# Design review of a nanobody against a bacterial Rrf2 family regulator

A lysine on a strand of the target, a bacterial Rrf2 family transcriptional regulator, stands out at this site: leucine, glutamine and glutamate side chains from the nanobody's CDR3 all converge on it. Nothing here rests on measurement, as every structure and outcome is computed.

Target sequence: MRLSSKGRYGVRAMLDVAVHEGIGPVSVKSISQREGISLNYLEQIFNQLRKAGLVKSVRGPGGGFLLSLRAREIKIMDIMKALKEAVTPVYCLDNKKKAHCKYITDCSPRLLWRELGDKIKEVLEKTSLEDLLEKSRKTSSLSQPETNTSFKFKERIK

Starting nanobody: QVQLVESGGGLVRPGGSLRLSCAASGSNVRFSYMGWYRQAPGKQRELVARILITGSISYADSVKGRFTISRDNAKNAVYLQMNSLKPEDTAVYYCNALSQDPSQIEYWGQGTQVTVSS

A model of the two together, with the target as the first chain:
Amino acid sequence: MRLSSKGRYGVRAMLDVAVHEGIGPVSVKSISQREGISLNYLEQIFNQLRKAGLVKSVRGPGGGFLLSLRAREIKIMDIMKALKEAVTPVYCLDNKKKAHCKYITDCSPRLLWRELGDKIKEVLEKTSLEDLLEKSRKTSSLSQPETNTSFKFKERIK
Amino acid sequence: QVQLVESGGGLVRPGGSLRLSCAASGSNVRFSYMGWYRQAPGKQRELVARILITGSISYADSVKGRFTISRDNAKNAVYLQMNSLKPEDTAVYYCNALSQDPSQIEYWGQGTQVTVSS
């Protein structure tokens, strides 16, 4: 199963706002340049994010977007819902396709796929935008050499 | 012109319950989110609970498990069920909403007093 490009771009765009909003509103143009996502596509994404209440727009020169909630209050599932992204592993779990699968009452593989879909939704509901920011900071921290006991001893004697 | 009107505040003993209601008057404005803030004397206003139009809910840590927010999109109304009330919950409670249109106007009610006291 793959998330659509819209879902992936939505998460990347929200992370970009979270990282850069400390200086002021984050323009869609700047996100487009940093993330390599077309300006027109990002404008569509941000319109949906705004309608869902996840971002606030600031008009005029120097304008752009700010998070409307703290990053810890924004779940990844909130972003998927705002963008109307399906997060099911197979078509027969999609509401638009469920009529085809309703005639199969004894489908053991469909029960497996439902369980997988439920776990995917659970992960997205538990993961906040702040969780992703924190993982990014820890990854950056882990890219530096960690001192072992003898390395730390040498550093401290200096 | 949109106005948020709160109701349901009052005086209650510790351990008691209250249900706050807030309804939008005026035109058929849609809200991206609705929620509740509170402000105790001498303190800054703080978020209590917020519910997005998508149904996603956020609570302050101090009220999790005791308070429940819900909304009725058809009535443009938001509700706060407050159970197991403590003296620390004493505050003026404000309804808050953000309009969905591109202007994103933030609306505030006038507030309703909640007092938790013996």
């Amino acid at each position: 199963m793959r998330l659509s490009s819209k879902g992936r771009y939505g998460v990347r765009a929200m992370l970009d706002v979270a990282v850069h909003e400390g200086i002021g509103p984050v323009s869609v143009k700047s996100i487009s340049q940093r993330e390599g996502i077309s300006l027109n596509y990002l404008e569509q994404i941000f319109n949906q994010l705004r309608k869902a209440g996840l971002v606030k727009s600031v008009r005029g020169p120097g304008g752009g977007f700010l998070l409307s909630l703290r990053a810890r209050e924004i779940k990844i599932m909130d972003i998927m819902k705002a963008l109307k992204e399906a997060v099911t592993p197979v078509y027969c779990l999609d509401n638009k396709k469920k009529a085809h699968c309703k005639y199969i009452t004894d489908c053991s593989p469909r029960l497996l796929w439902r369980e997988l879909g439920d776990k995917i939704k659970e992960v997205l509901e538990k993961t906040s935008l702040e969780d992703l920011l924190e993982k990014s900071r820890k990854t950056s921290s882990l890219s530096q050499p960690e001192t072992n006991t003898s390395f730390k001893f040498k550093e401290r004697i200096k | 012109q949109v106005q948020l009107v709160e109701s349901g505040g009052g005086l209650v003993r510790p351990g008691g319950s209250l249900r706050l209601s807030c309804a939008a008057s005026g035109s058929n404005v849609r809200f991206s989110y609705m929620g509740w803030y509170r402000q105790a004397p001498g303190k800054q206003r703080e978020l209590v609970a917020r519910i997005l139009i998508t149904g996603s809910i956020s609570y302050a840590d101090s009220v999790k498990g005791r308070f429940t927010i819900s909304r009725d999109n058809a009535k443009n109304a938001v509700y706060l069920q407050m159970n197991s009330l403590k003296p620390e919950d004493t505050a003026v409670y404000y309804c808050n909403a953000l309009s969905q249109d591109p202007s994103q106007i933030e609306y505030w009610g006038q507030g309703t007093q909640v007092t938790v006291s013996s």

Residues are numbered sequentially along each chain, not by an antibody scheme. The lysine is target Lys56, which lies against binder Leu98 and Gln104 and forms a salt bridge with binder Glu106. Target Arg50, Lys51 and Arg59 complete a basic patch facing CDR3. The binder's CDR2 meets a more mixed surface around target Leu69, Asp78 and Lys81. Each mutant is made from, and compared with, the working design, meaning the best so far.

1. L98F with Q104D, both in CDR3, is predicted to diminish binding sharply. Both original side chains rest on target Lys56, and binder Gln104 also hydrogen-bonds to target Ser57 and the backbone of Val55 and Ser57. The mutant cannot be placed reliably. Aspartate is shorter and lacks the amide donor, while phenylalanine adds bulk, so either could be responsible. The starting nanobody remains the working design.

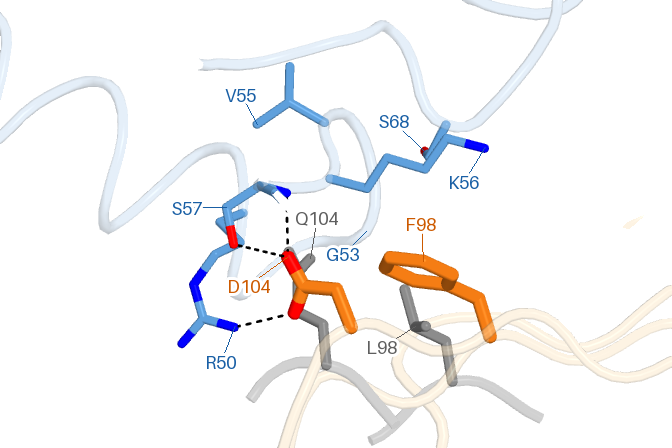
Q104D and L98F near target Arg50, Val55, Lys56 and Ser57, with old side chains gray, new ones orange and target residues blue. Only one of the repeated predictions is pictured each time, with dashes for its possible hydrogen bonds; the text follows the consensus of the predictions, so the two can differ.

2. S58R in CDR2 is predicted to boost binding and is carried forward. The serine only grazes target Glu73. The arginine hydrogen-bonds to that residue's backbone, lies along target Lys75 and forms salt bridges with target Asp78 and Glu125, so reach and complementary charge probably explain the gain. Nearby, binder Arg50 gains a hydrogen bond to the target Ser68 backbone, and binder Leu52 settles against target Leu54.

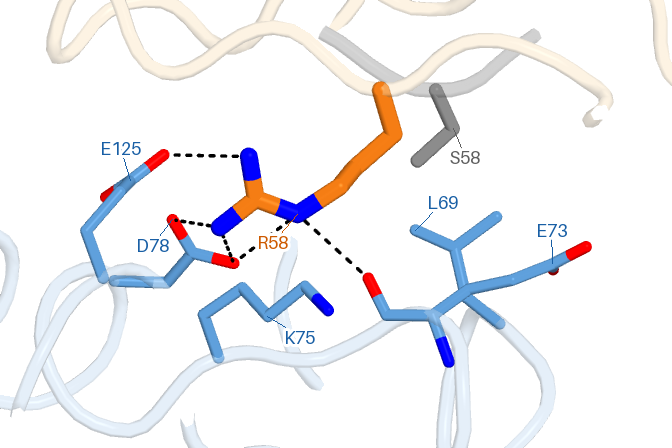
S58R beside target Glu73, Lys75, Asp78 and Glu125.

3. Y33L in CDR1 with S56Q in CDR2 is disfavored by the calculation and is not kept. Binder Tyr33 touches target Gly53 and hydrogen-bonds to Lys56, whereas leucine contacts target Leu69. The glutamine trades serine's hydrogen bond to target Asp78 for packing against Asp78 and Lys81. Binder Arg50 shifts from target Ser68 to Asp78 and the Glu73 backbone, while binder Arg58 loses its bond to that backbone, suggesting that the arginines compete. Binder Asp101 also loses its backbone bond to target Arg50.

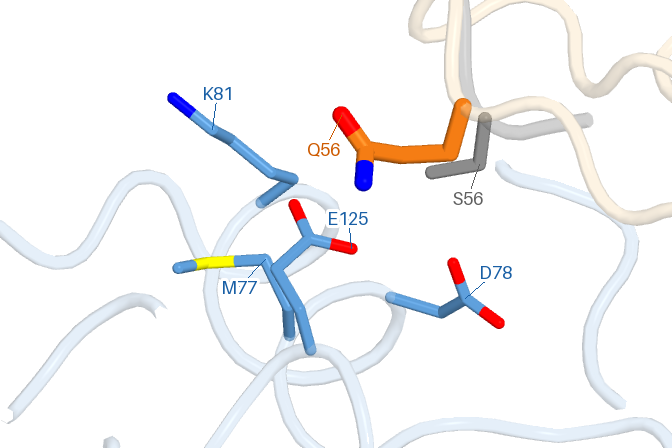
S56Q with target Met77, Asp78, Lys81 and Glu125.

4. The CDR2 mutant R50S is predicted to bind far worse. In the working design, binder Arg50 hydrogen-bonds to the side chain and backbone of target Ser68 and leans on Leu69. Serine scarcely reaches that leucine, and binder Arg58 also comes away from target Lys75. This lone replacement points to a need for arginine's length and hydrogen-bond donors.

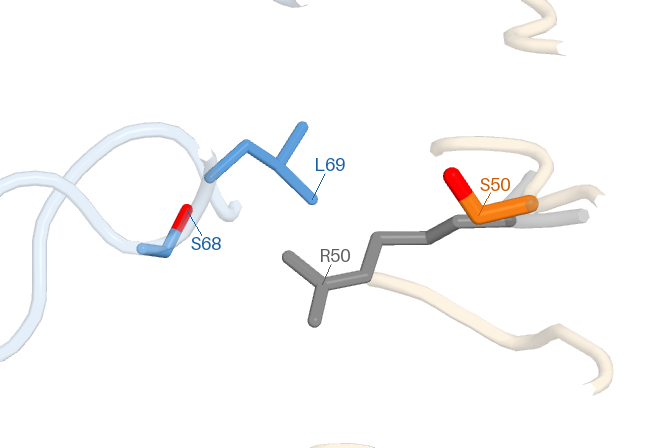
R50S next to target Ser68 and Leu69.

5. S32Y in CDR1 with L52K in CDR2 is computed to be highly unfavorable. Binder Ser32 normally hydrogen-bonds to the target Lys51 backbone, and binder Leu52 makes hydrophobic contact with target Leu54. The mutant has no dependable bound model. A ring may not fit in the serine's place, or a charge may be costly beside the target leucine.

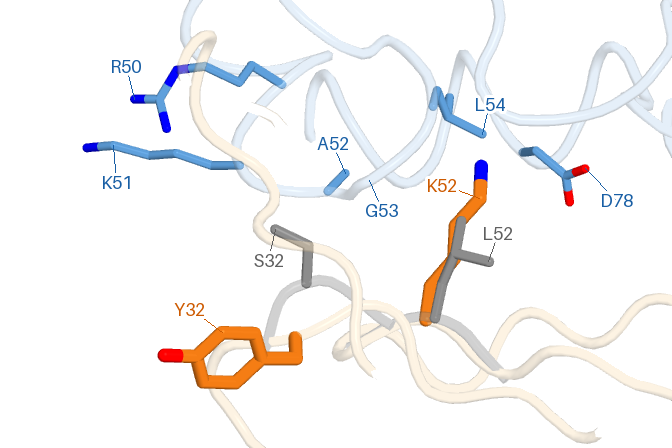
L52K and S32Y overlaid on the earlier design's pose, near target Lys51, Gly53, Leu54 and Asp78.

6. Combining S56Y in CDR2 with D101E in CDR3 is predicted to diminish binding greatly. Binder Ser56 hydrogen-bonds to target Asp78, and the backbone of binder Asp101 bonds to target Arg50. The new contacts are uncertain. Tyrosine is the more drastic chemical change, but the pair does not isolate its effect.

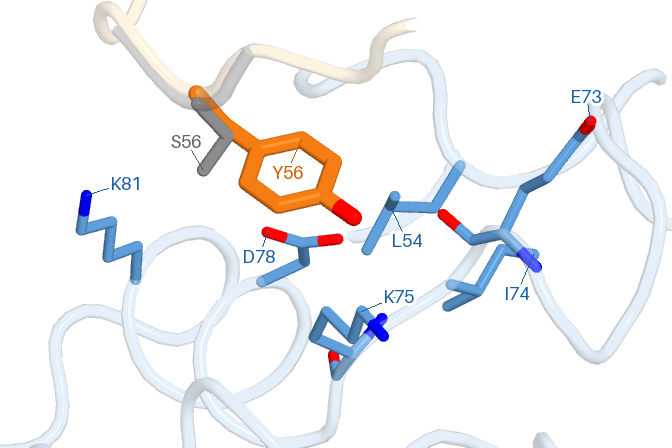
S56Y superimposed on the earlier design's pose, with target Glu73, Lys75, Asp78 and Lys81.

7. D101R with S103Y, both in CDR3, is strongly disfavored by the calculation. Binder Asp101 sits by target Arg50, and binder Ser103 just brushes target Arg59. No trustworthy arrangement emerges for the mutant. Turning a negative charge positive beside these arginines plausibly causes repulsion, though the tyrosine's bulk may also matter.

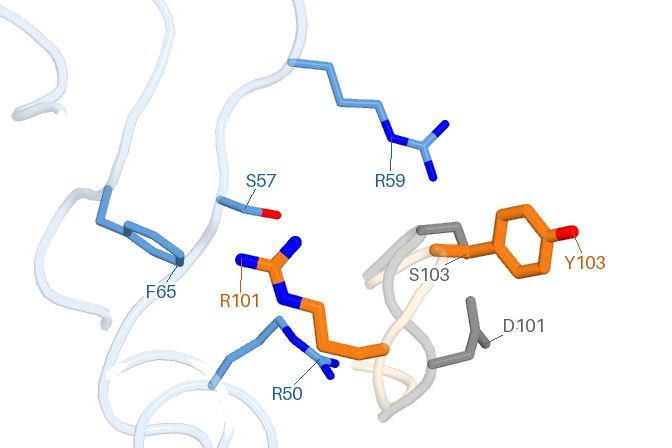
D101R and S103Y laid onto the earlier design's pose, near target Arg50, Ser57, Arg59 and Phe65.

8. With L98Y and Q100D in CDR3, the nanobody is predicted to bind much worse. Binder Leu98 contacts target Lys56, while binder Gln100 lies against target Lys51, hydrogen-bonds to its backbone and uses its own backbone to bond to target Arg50. The mutant's placement is unresolved. Aspartate probably cannot reproduce glutamine's side-chain bond, and tyrosine may crowd the target strand.

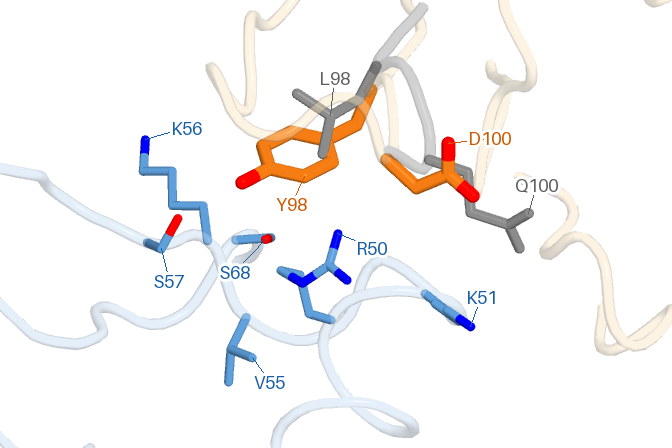
L98Y and Q100D beside target Arg50, Lys51, Lys56 and Ser57.

9. R58G in CDR2 with P102E in CDR3 is computed to be favorable, and both enter the working design. Glycine gives up the arginine's contacts, while glutamate turns proline's marginal contact into a salt bridge with target Arg59. Binder Arg50 leaves target Ser68 and Leu69 for the Glu73 backbone, binder framework Leu47 meets Glu73, and binder Tyr33 reaches target Leu69. This rearrangement may compensate for the lost arginine, but neither replacement can be credited alone.

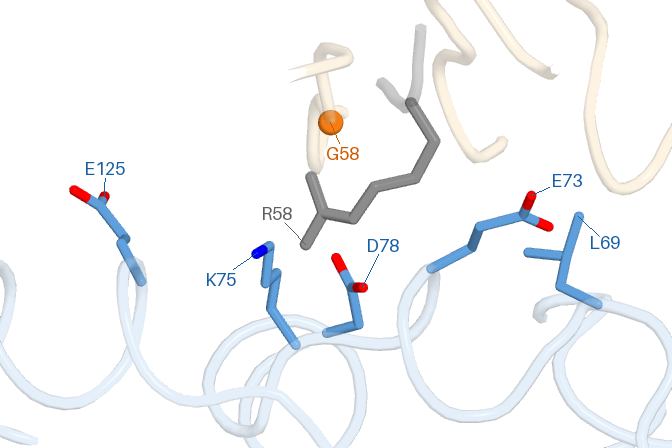
R58G among target Leu69, Glu73, Lys75, Asp78 and Glu125.

10. Y33F in CDR1 leaves predicted binding essentially unchanged, and tyrosine stays. Both rings rest against target Gly53 and Leu69. The hydroxyl therefore seems to contribute little in this working design, where the position mainly supplies nonpolar contact.

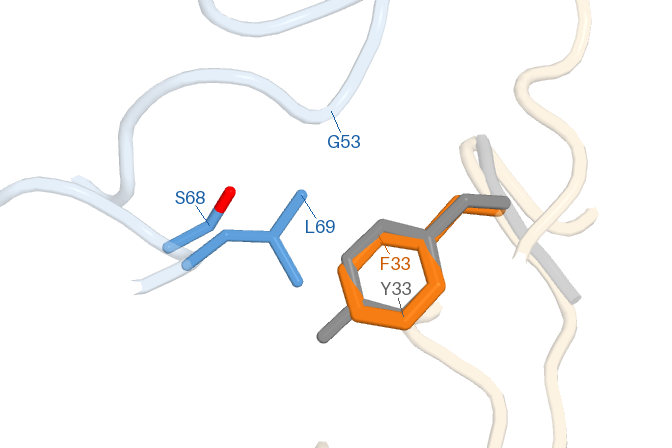
Y33F with target Gly53, Ser68 and Leu69.

11. The CDR2 pair R50L and S56Y is computed to be very unfavorable. Binder Arg50 by now holds the target Glu73 backbone and forms a salt bridge with target Asp78, which also accepts a hydrogen bond from binder Ser56. The mutant yields no reliable complex. Leucine cannot supply arginine's polar interactions, and tyrosine may overfill the space by the aspartate.

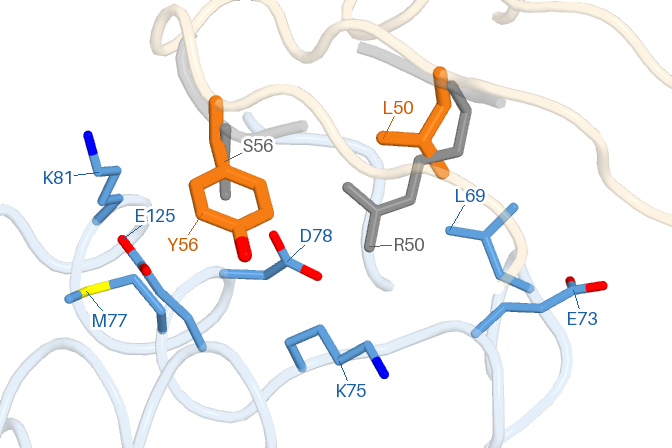
S56Y and R50L near target Leu69, Glu73, Asp78 and Lys81.

12. L98F with the reversion E102P, both in CDR3, is predicted to diminish binding severely. Phenylalanine keeps leucine's contact with target Lys56, but proline loses the salt bridge to target Arg59 and only skims the surface. That loss is the visible change, yet it need not be the cause, since the ring could fit poorly or proline could constrain the loop.

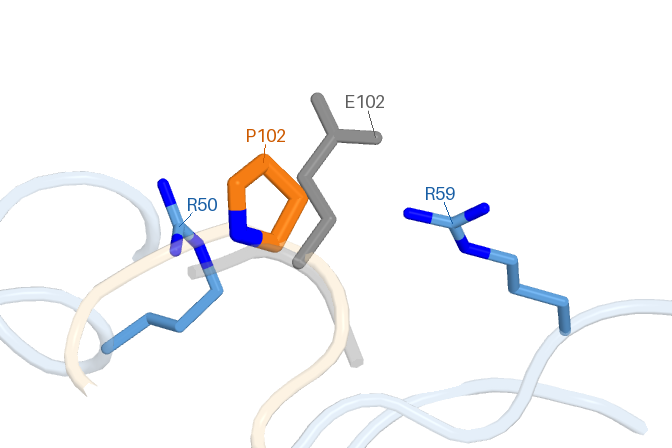
E102P beside target Arg50 and Arg59.

13. S56W alone, in CDR2, is heavily disfavored by the calculation. Serine sits against target Asp78 and hydrogen-bonds to it, whereas the tryptophan mutant finds no well-defined position. Together with the tyrosine-containing mutants at this position, the result suggests that there is too little room for an aromatic ring.

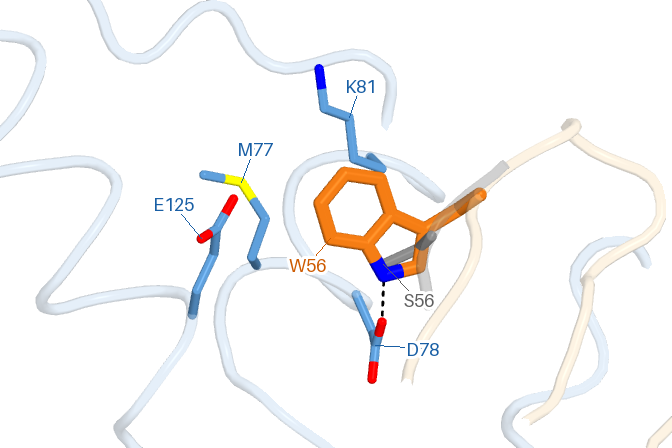
S56W near target Met77, Asp78, Lys81 and Glu125.

14. The mutant carrying T54Q in CDR2 and D101G in CDR3 is predicted to bind far worse. Threonine's packing against target Lys81 gives way to glancing contact with Ala52, Lys81 and Ala82. Binder position 101 hardly meets target Arg50 either way, but neighboring binder Gln100 loses its packing against target Lys51. Looser CDR2 contact, a more flexible CDR3 and the lost negative charge could each contribute.

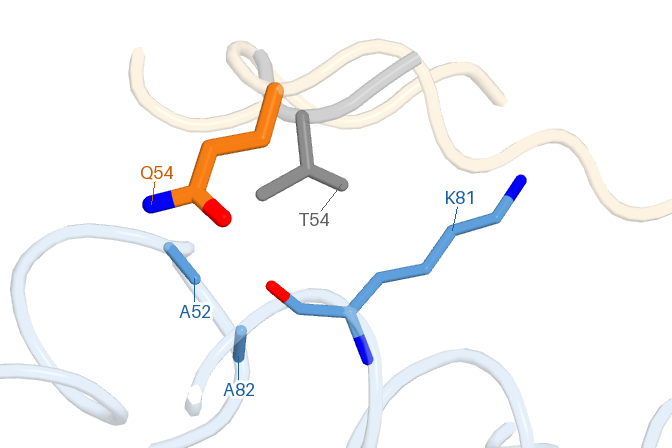
T54Q with target Ala52, Lys81 and Ala82.

15. Y33L with S56Q, the same pair as in mutant 3, is now predicted to boost binding and is adopted. Leucine keeps the contact with target Leu69 but leaves Gly53, and glutamine again exchanges a hydrogen bond for packing against target Asp78 and Lys81. Binder Arg50 regains target Leu69, and binder Ile53 meets target Ala52. The background differs from the earlier one only by R58G and P102E. One plausible reading is that binder Arg50 no longer competes with Arg58 for target Glu73 and Asp78.

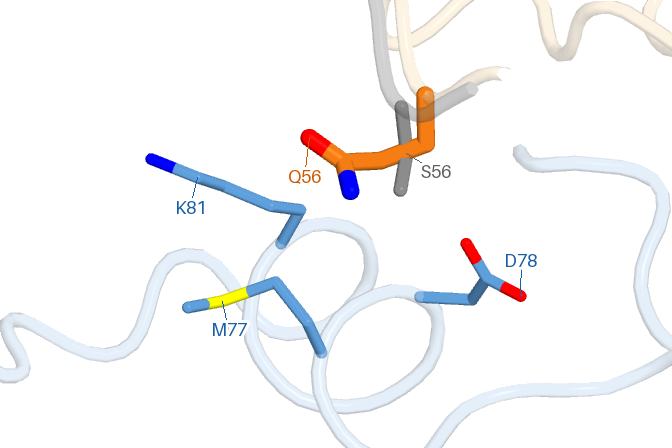
S56Q beside target Met77, Asp78 and Lys81.

16. E102Q in CDR3 is computed to be roughly neutral, so glutamate is retained. Glutamine loses the salt bridge to target Arg59 and makes only faint contact with target Arg50, Ser57 and Arg59. The bridge thus appears dispensable here, which cautions against using it alone to explain mutants 9 and 12.

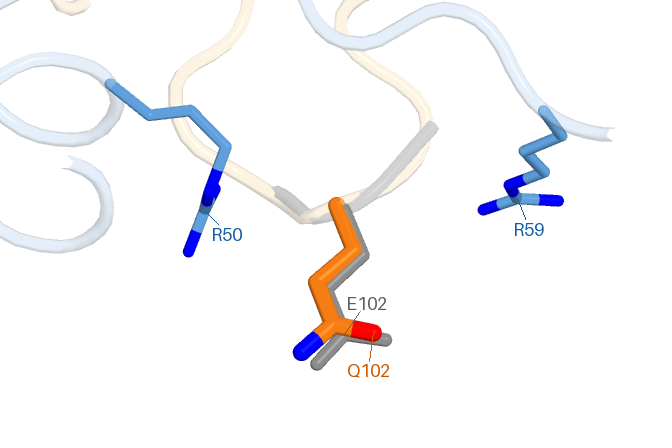
E102Q near target Arg50 and Arg59.

17. E102W, at the same CDR3 position, is disfavored by the calculation. Tryptophan lies against target Arg50 instead of pairing with Arg59. Because glutamine also removes the charge with no clear penalty, the ring's bulk or low polarity is the likelier cause.

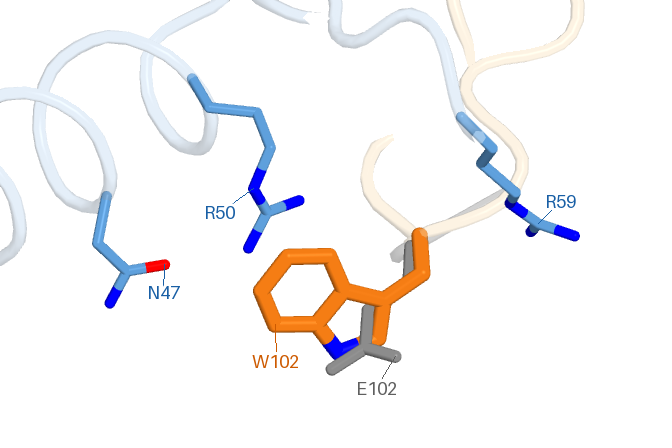
E102W with target Asn47, Arg50 and Arg59.

The best design overall is mutant 15, which is predicted to bind far better than the start and has a confidently modelled interface. Its net replacements are Y33L, S56Q, S58G and P102E.

Final nanobody: QVQLVESGGGLVRPGGSLRLSCAASGSNVRFSLMGWYRQAPGKQRELVARILITGQIGYADSVKGRFTISRDNAKNAVYLQMNSLKPEDTAVYYCNALSQDESQIEYWGQGTQVTVSS

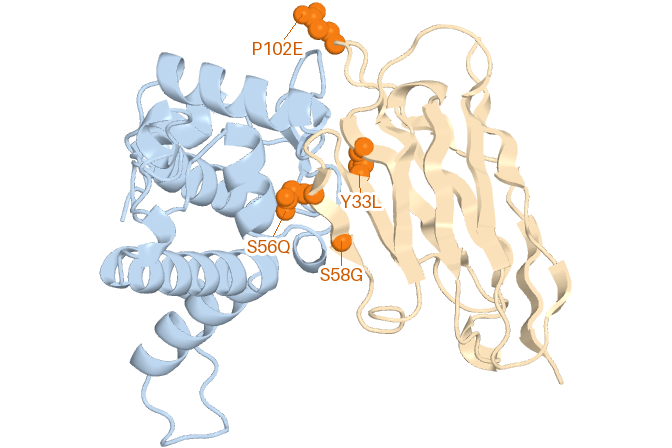
The whole final complex, with the target pale blue, the binder pale orange and side chains that differ from the start as orange spheres.

On the mixed surface, the predictions favor a long, positive side chain surrounded by moderate-sized packing residues. Binder Arg50 spans target Leu69, the Glu73 backbone and Asp78, and both mutants that replace it fare badly. Binder Leu33 covers target Leu69, binder Leu47 meets target Glu73, and binder Leu52, Ile53 and Thr54 rest on target Leu54, Ala52 and Lys81, respectively. Binder position 56 suits serine or, depending on context, glutamine: the Leu33 and Gln56 pair is favored alongside Gly58 and Glu102, but not alongside Arg58 and Pro102.

On the basic patch, the favored designs keep binder Leu98 and Glu106 against target Lys56, with binder Gln100 and Gln104 hydrogen-bonding to the target backbone, although none of these is tested alone. Binder position 102 does about equally well with glutamate or glutamine, both flexible and polar.

The calculations argue most directly against shortening binder Arg50 to serine and against tryptophan at binder positions 56 and 102. Paired replacements add less specific warnings against aromatic rings at binder positions 32, 56, 98 and 103, aspartate in place of the CDR3 glutamines, and positive charge at binder positions 52 and 101.